The target is an acyl carrier protein from Actinomycetes: MASIPQLGALEIAPLARDAWTEVLGHDRFTDQDFFFSVGGNSLAAIRLMRLLGGQLGVRLPVRMLFEQQSVELLAETAAAHLRELAVEDGAEPSQVQEEQAR

The starting binder is a nanobody, numbered sequentially along its chain like the target: EVQLVESGGGLVQPGGSLRLSCAASGFTHEILLMAWFRQAPGKEREFVAESVTKDYIQYGASVVGRFTMSRDDSKNTVYLQMNSLRAEDTAVYYCAAYVLPTPNLIITYWGQGTLVTVSS

In silico complex, binder last:
Amino acid sequence: MASIPQLGALEIAPLARDAWTEVLGHDRFTDQDFFFSVGGNSLAAIRLMRLLGGQLGVRLPVRMLFEQQSVELLAETAAAHLRELAVEDGAEPSQVQEEQAR
Amino acid sequence: EVQLVESGGGLVQPGGSLRLSCAASGFTHEILLMAWFRQAPGKEREFVAESVTKDYIQYGASVVGRFTMSRDDSKNTVYLQMNSLRAEDTAVYYCAAYVLPTPNLIITYWGQGTLVTVSS
């Protein structure tokens, strides 16, 4: 594993916030707002995770945003993802928090 | 009634191929993402593949280059073509659908699974 900076959620949140602003085309949201509630859609989600992943030097699965919908939650989960990559052989384990609706 | 129904599992020899299907029905809200997961006995569920659009598909590292996910939106069906199968691919394969009933709630639906056994 290359030296990935050990960025925490506090360092990732402003990066995520800036990425949200770019893909949404506006900044009228808080770190607790849900991406889809402030104009997000599936294509914007792809662009967001590509942009944020590029800034962090890793690939971020789009499921991460669908499961952790706010800037705050995404930053926390992305930080945890970086820690897992630093420990593992680059495998990308699924971080699924799921609820079966049936 | 919302349903995801997987099919196509079975017994196959190492090096062989299988094609899984997952038919979605009864969804009244947009499906944002379809995915395949698998779970081997005694192990945690493992991500296999995800698709948001026909042009966005990602794979888990253990299956890259061997599995191909595709979709037929006219049938609300996704497929998983599994080639060069190995014993470690033995698992129950699950289809999942992520939907957005309201802008602030994502719900994940799961199928019942289809068993794939790779054995000589």

The site is mostly helical. The binder's CDR1 and CDR3 loops gather around target F36 and F66, with CDR3 also reaching S37, E67 and Q69. CDR2 lies against target I46 and V62, and binder E50 forms a salt bridge with target R63.

All structures and outcomes here come from computer prediction, with nothing measured at the bench. Every mutation is in the binder, and each variant is compared with the parent sequence, the best design up to that point.

Problem: What does V52F+L100E, spanning CDR2 and CDR3, do?

Solution: It is predicted to weaken binding severely. In the parent, V52 rests against target I46 and V62, and L100 against F36. The variant cannot be placed reliably. Crowding by phenylalanine or a charge beside the F36 ring could be responsible.

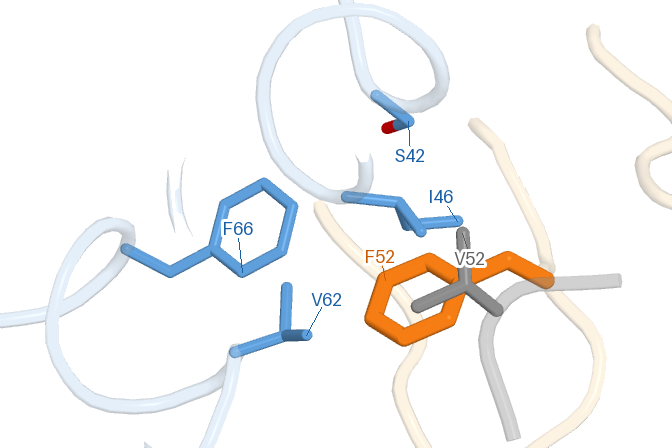
V52F near target I46 and V62, with the old side chain gray, the new one orange and target residues blue. Here and below, any dashes link polar atoms that lie close in one sampled model; some don't hold up in repeat predictions, and the text doesn't count them.

Problem: How does I107L in CDR3 fare?

Solution: It is predicted to be neutral. Neither isomer keeps a consistent contact with the target, so the parent stays.

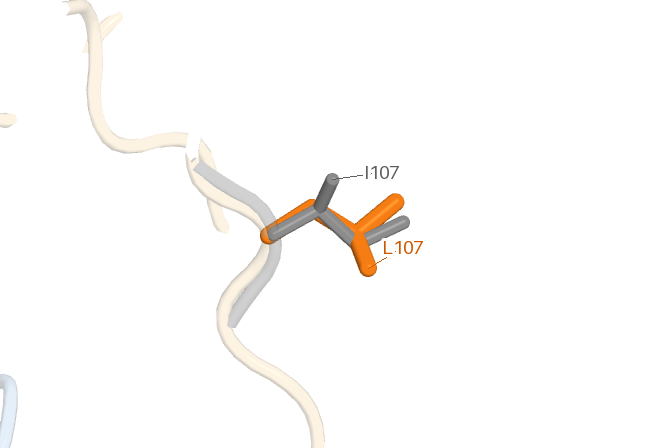
I107L, with the old binder laid onto the new pose and no target residue close enough to draw.

Problem: What happens with Y56R in CDR2?

Solution: The modelled interface deteriorates sharply. Y56 covers target I46 and V62, whereas the arginine variant finds no dependable pose. A flexible, charged chain is probably a poor substitute for a ring on this hydrophobic patch.

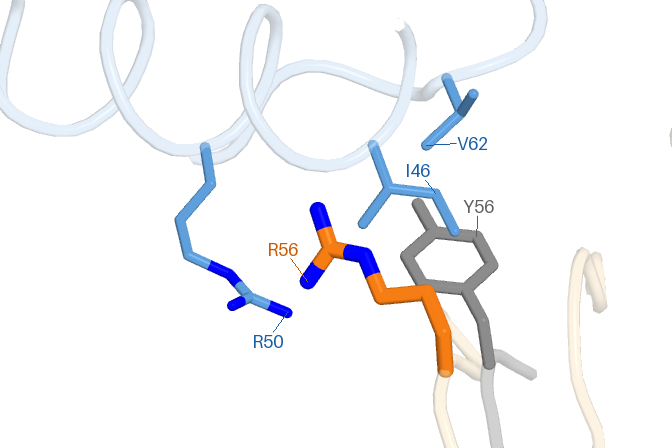
Y56R with target I46, R50 and V62.

Problem: What comes of L32K in CDR1 with Y109M in CDR3?

Solution: L32K+Y109M performs about like the parent in silico and is set aside. K32 keeps leucine's contact with target F66 but loses F36, and position 109 stays off the interface. Binder E50 gives up its salt bridge to target R63 while gaining contact with V62.

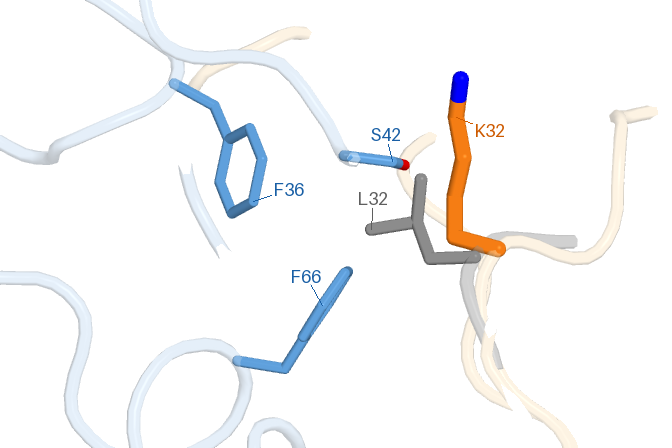
L32K with target F36, S42 and F66.

Problem: What is the effect of Q58Y in CDR2?

Solution: It is predicted to strengthen binding and joins the parent sequence. Glutamine only grazes target R59 through V62. Tyrosine lies against R59, L60 and P61 and hydrogen bonds to the R59 backbone, while the backbone of binder I57 also bonds to R59. A broad ring with a polar tip seems well suited to this loop.

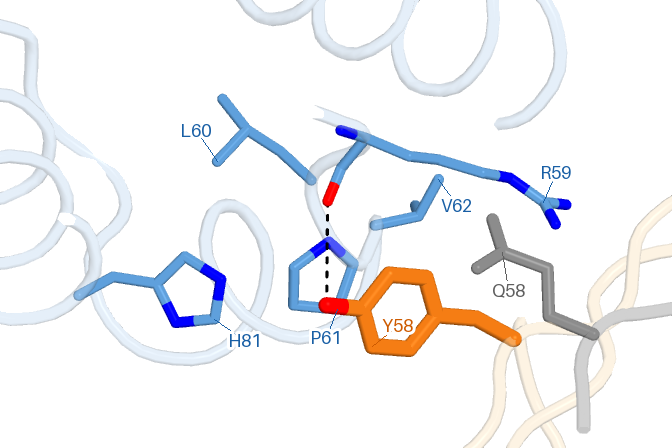
Q58Y with target R59, L60, P61 and V62.

Problem: How does Y58F+L100F compare?

Solution: It underperforms in silico. F58 still covers target R59, L60 and P61 but lacks the hydrogen bond, and F100 meets target F36 as leucine did. The missing hydroxyl is a plausible cause, though the bulkier residue at 100 may contribute.

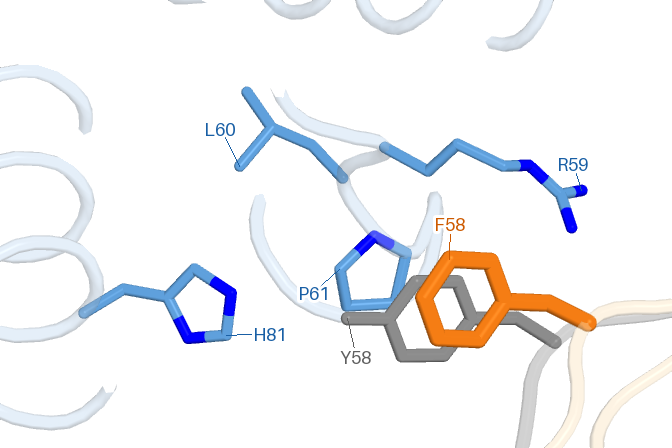
Y58F with target R59, L60 and P61.

Problem: What does L32E+L33I do in CDR1?

Solution: The modelled interface is about as good as before, and the parent stays. E32 trades contact with target F36 for a hydrogen bond to S42, still touching F66. I33 meets target V62, R63 and F66 just as leucine does.

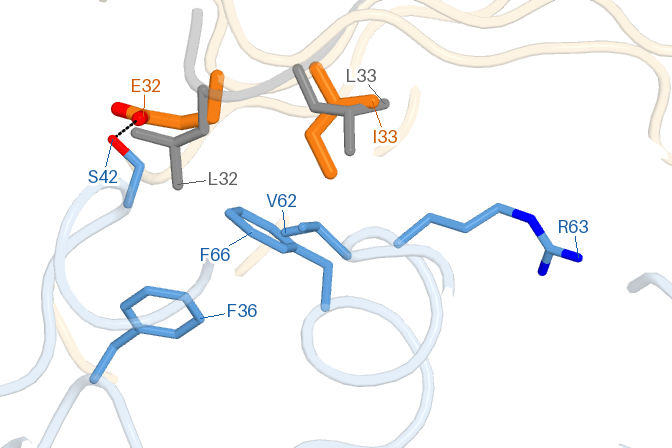
L32E and L33I with target F36, S42, V62, R63 and F66.

Problem: What follows from I57W+Y58Q in CDR2?

Solution: The variant is expected to be a weaker binder. Q58 touches and hydrogen bonds to target R59 but leaves L60 and P61. W57 loses the backbone bond to R59 and merely brushes target E99. Contacts with target R63 and F36 thin out too. Undoing Q58Y probably explains at least part of the decline.

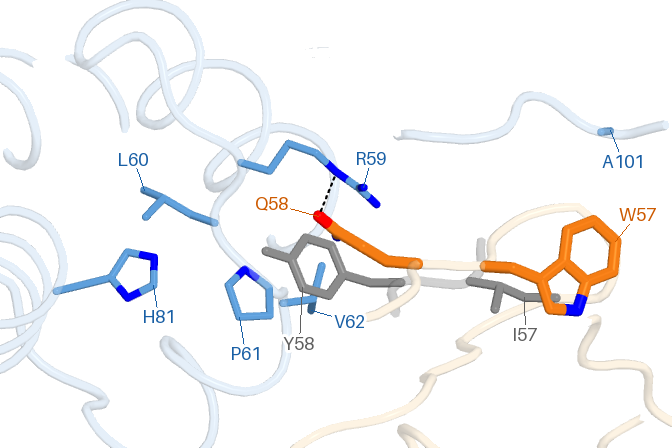
I57W and Y58Q with target R59, L60, P61 and V62.

Problem: How does L32V+V52I, across CDR1 and CDR2, fare?

Solution: It outperforms the parent in silico and replaces it. V32 keeps target F66 but releases F36, while I52 stays on I46 and V62, perhaps filling the space better with its extra carbon. In CDR3, P103 gains target F36 as I106 loses it, and Y98 loses F66. Neither mutation can be credited alone.

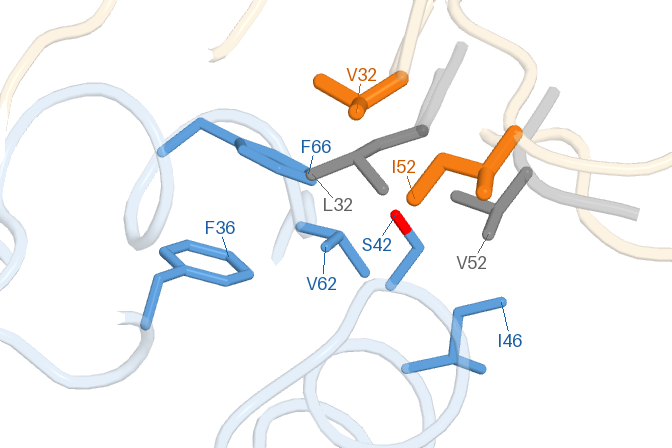
L32V and V52I with target F36, I46, V62 and F66.

Problem: What happens when L33I is paired with Y98F in CDR3?

Solution: L33I+Y98F is predicted to be strongly deleterious. I33 preserves the contacts with target R63 and F66. F98 keeps R63 but loses both contact and hydrogen bond with target E67, and binder E50 comes away from P61. Since L33I was tolerated in an earlier pair, the lost hydroxyl is the likelier cause.

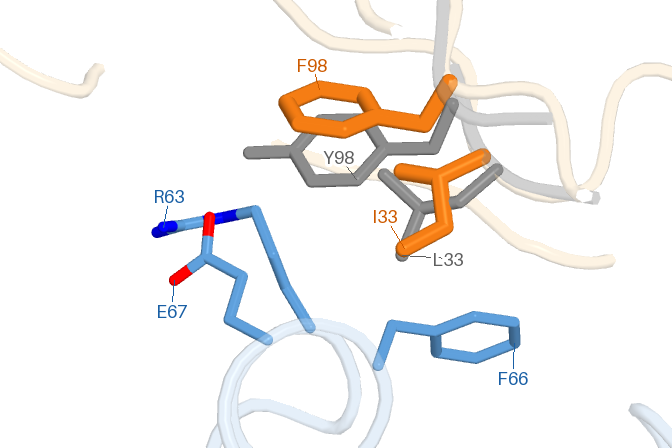
L33I and Y98F with target R63, F66 and E67.

Problem: What does Y58V+L100I do?

Solution: Predicted binding drops steeply. The parent has Y58 on the target's R59 loop and L100 against F36 and F66, but the variant's placement is uncertain. Valine is probably too short to replace the ring, although L100I may also matter.

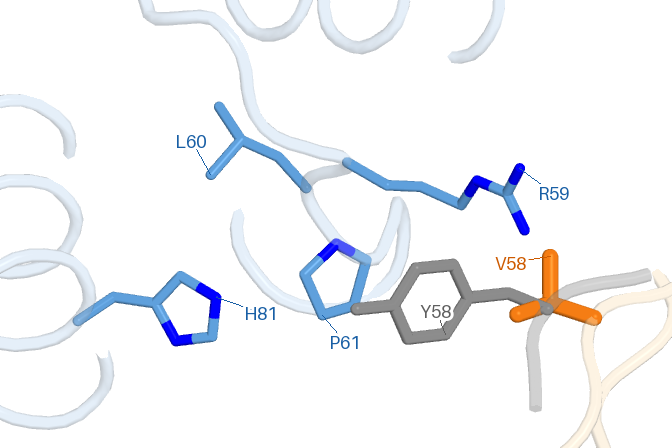
Y58V with target R59, L60 and P61.

Problem: What is the result of V32E+I57Q?

Solution: The modelled interface improves, and both mutations are carried forward. E32 adds a hydrogen bond to target S42 while keeping F66. Q57 has no lasting contact, so the backbone bond to target R59 goes. Framework F37 of the binder gains target R63, and P103 leaves F36. The S42 bond may help, but it also appeared in the neutral L32E+L33I, so context or Q57 could matter.

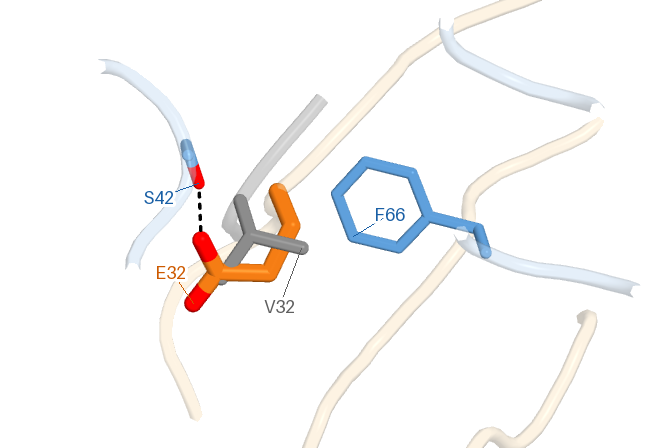
V32E with target S42 and F66.

Problem: How does E32D+Y58T compare?

Solution: It is expected to be a much weaker binder. The nanobody adopts a different pose, with D32 leaving target S42 and F66 to touch I46 and form a salt bridge with R50. T58 makes no stable contact. Losing the ring may unseat the binder, though the shorter acid could share the blame.

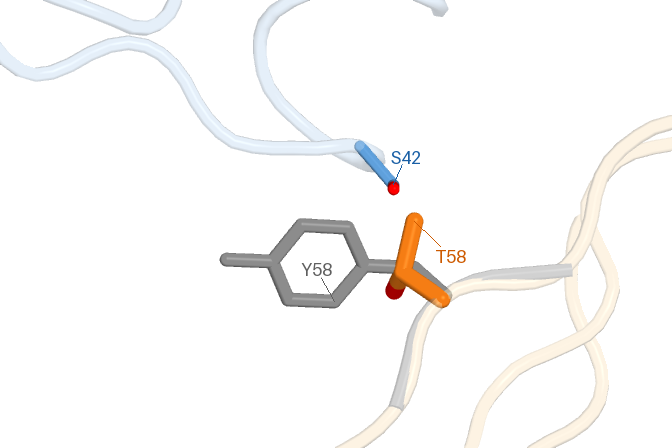
Y58T with target S42, the old binder laid onto the new pose.

Problem: What does N104H+I106R do in CDR3?

Solution: It is predicted to be neutral and is not kept. H104 stays on target F34 and adds a hydrogen bond to S37. R106 swaps isoleucine's contacts with F66 and Q69 for one with E67 and a bond to the F66 backbone. Binder L100 and P103 gain target F66 and F36, respectively. Why these additions bring no benefit is unclear.

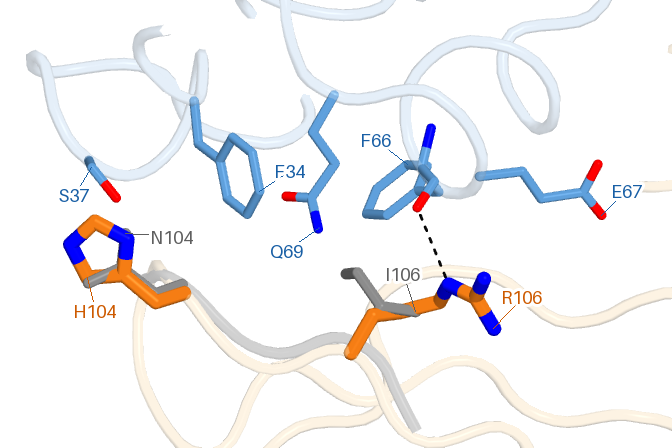
N104H and I106R with target F34, S37, F66, E67 and Q69.

Problem: What is the effect of Y58S?

Solution: It underperforms badly in silico. Serine loses tyrosine's hold on target R59, L60 and P61, the pose shifts, and binder E50 and Y98 both lose target R63. A hydroxyl without the ring's reach and surface appears insufficient.

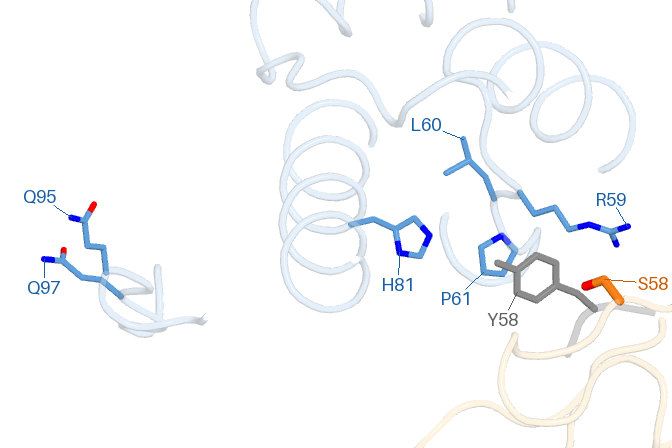
Y58S with target R59, L60 and P61.

Problem: How does Y58F+Y59D in CDR2 fare?

Solution: Predicted binding is essentially unchanged, so the parent stays. F58 keeps the ring contacts without the hydrogen bond. Unlike binder Y59, D59 engages target R59, through a salt bridge and a backbone hydrogen bond. The pose shifts, breaking the E50 salt bridge to target R63 and the Y56 bond to V62. The new links to R59 may offset these losses.

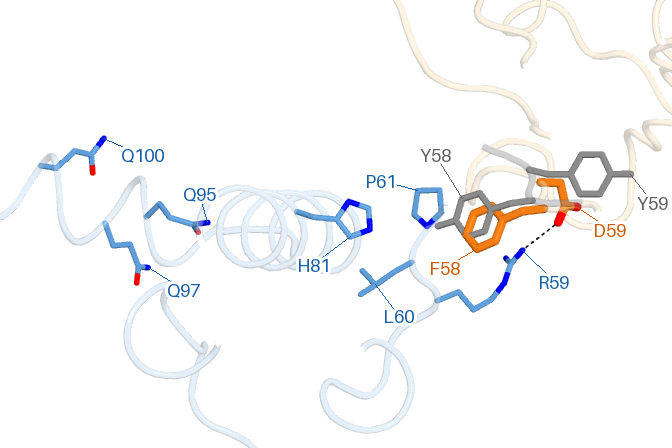
Y58F and Y59D with target R59, L60 and P61.

Problem: What happens with Y58R?

Solution: The modelled interface deteriorates greatly. In a different pose, R58 abandons the target's R59 loop, touching F36 and F66 and hydrogen bonding to S42. Losing the ring and placing a positive charge near target R59 may both disfavor the original arrangement.

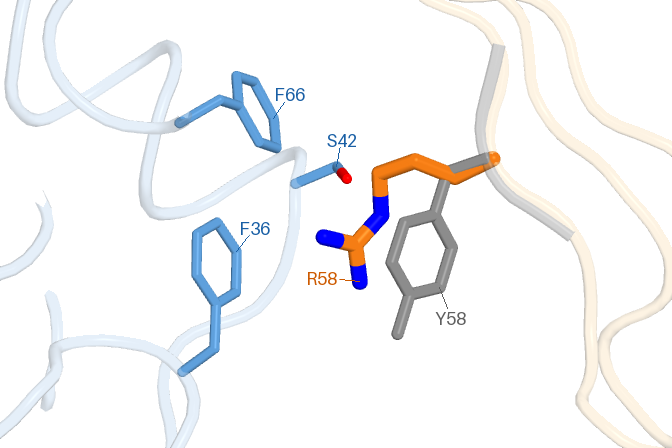
Y58R with target F36, S42 and F66, the old binder laid onto the new pose.

Problem: What comes of I106F in CDR3?

Solution: It matches the parent in silico and is not adopted. F106 keeps target F66 and exchanges Q69 for E67. Binder L100 gains F66 and P103 gains F36, but P103 loses its backbone bond to target S37 and binder F37 loses R63. The changes appear to cancel.

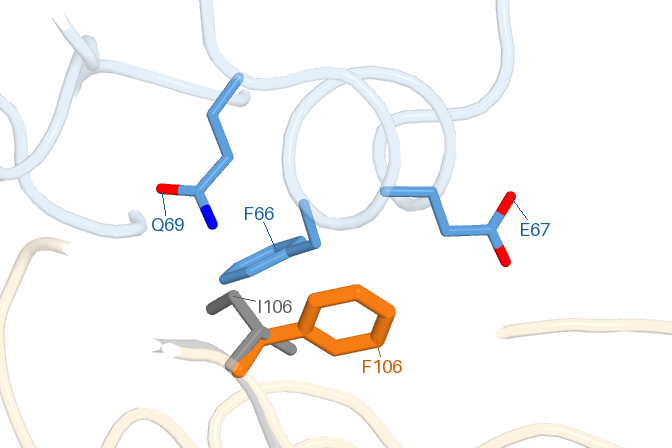
I106F with target F66, E67 and Q69.

Problem: What does Y58L+L100I do?

Solution: It is predicted to weaken binding greatly. No trustworthy pose emerges to compare with Y58 on the target's R59 loop and L100 on F36. Hydrophobicity alone may not suffice at 58, but L100I again clouds the interpretation.

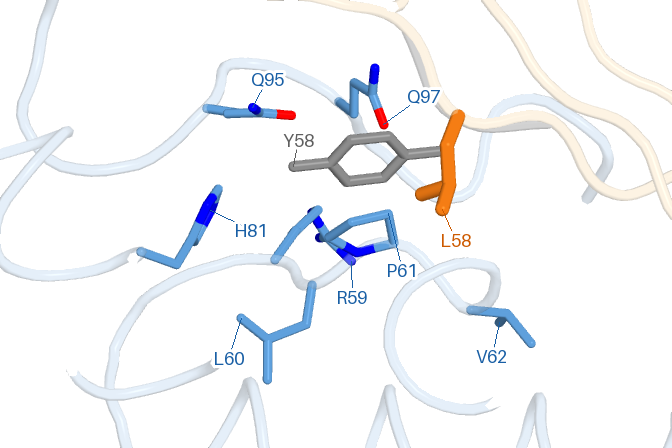
Y58L with target R59, L60, P61 and V62, the variant laid onto the earlier design's pose.

The best design carries L32E+V52I+I57Q+Q58Y, has a confidently modelled interface and is predicted to bind far better than the start: EVQLVESGGGLVQPGGSLRLSCAASGFTHEIELMAWFRQAPGKEREFVAESITKDYQYYGASVVGRFTMSRDDSKNTVYLQMNSLRAEDTAVYYCAAYVLPTPNLIITYWGQGTLVTVSS

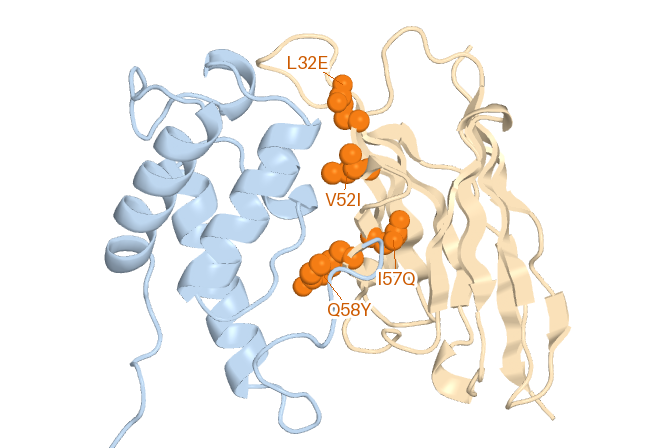
The final complex, with the target pale blue, the binder pale orange and side chains that differ from the start as orange spheres.

For this target, the predictions most clearly favor an aromatic ring at binder position 58, lying along target R59, L60 and P61. Tyrosine adds a hydrogen bond to the target backbone, and phenylalanine holds level only alongside D59. Every variant with a small, aliphatic or positively charged residue there fares much worse.

The predictions also favor hydrophobic cover for target I46 and V62, from binder I52 and Y56, and a tyrosine at 98 to hydrogen bond with target E67. Around these, binder L33, F37, F47 and E50 surround target R63, and L100 rests on F36. Position 32 accepts varied side chains that touch target F66, with glutamate also reaching S42, while 104, 106 and 107 tolerate the substitutions tried.

The changes to avoid, according to the models, are losing the ring at 58, putting arginine at 56 and, probably, removing the hydroxyl at 98. Replacing L100 also calls for caution, since it always accompanies a predicted loss, though it is never tested alone.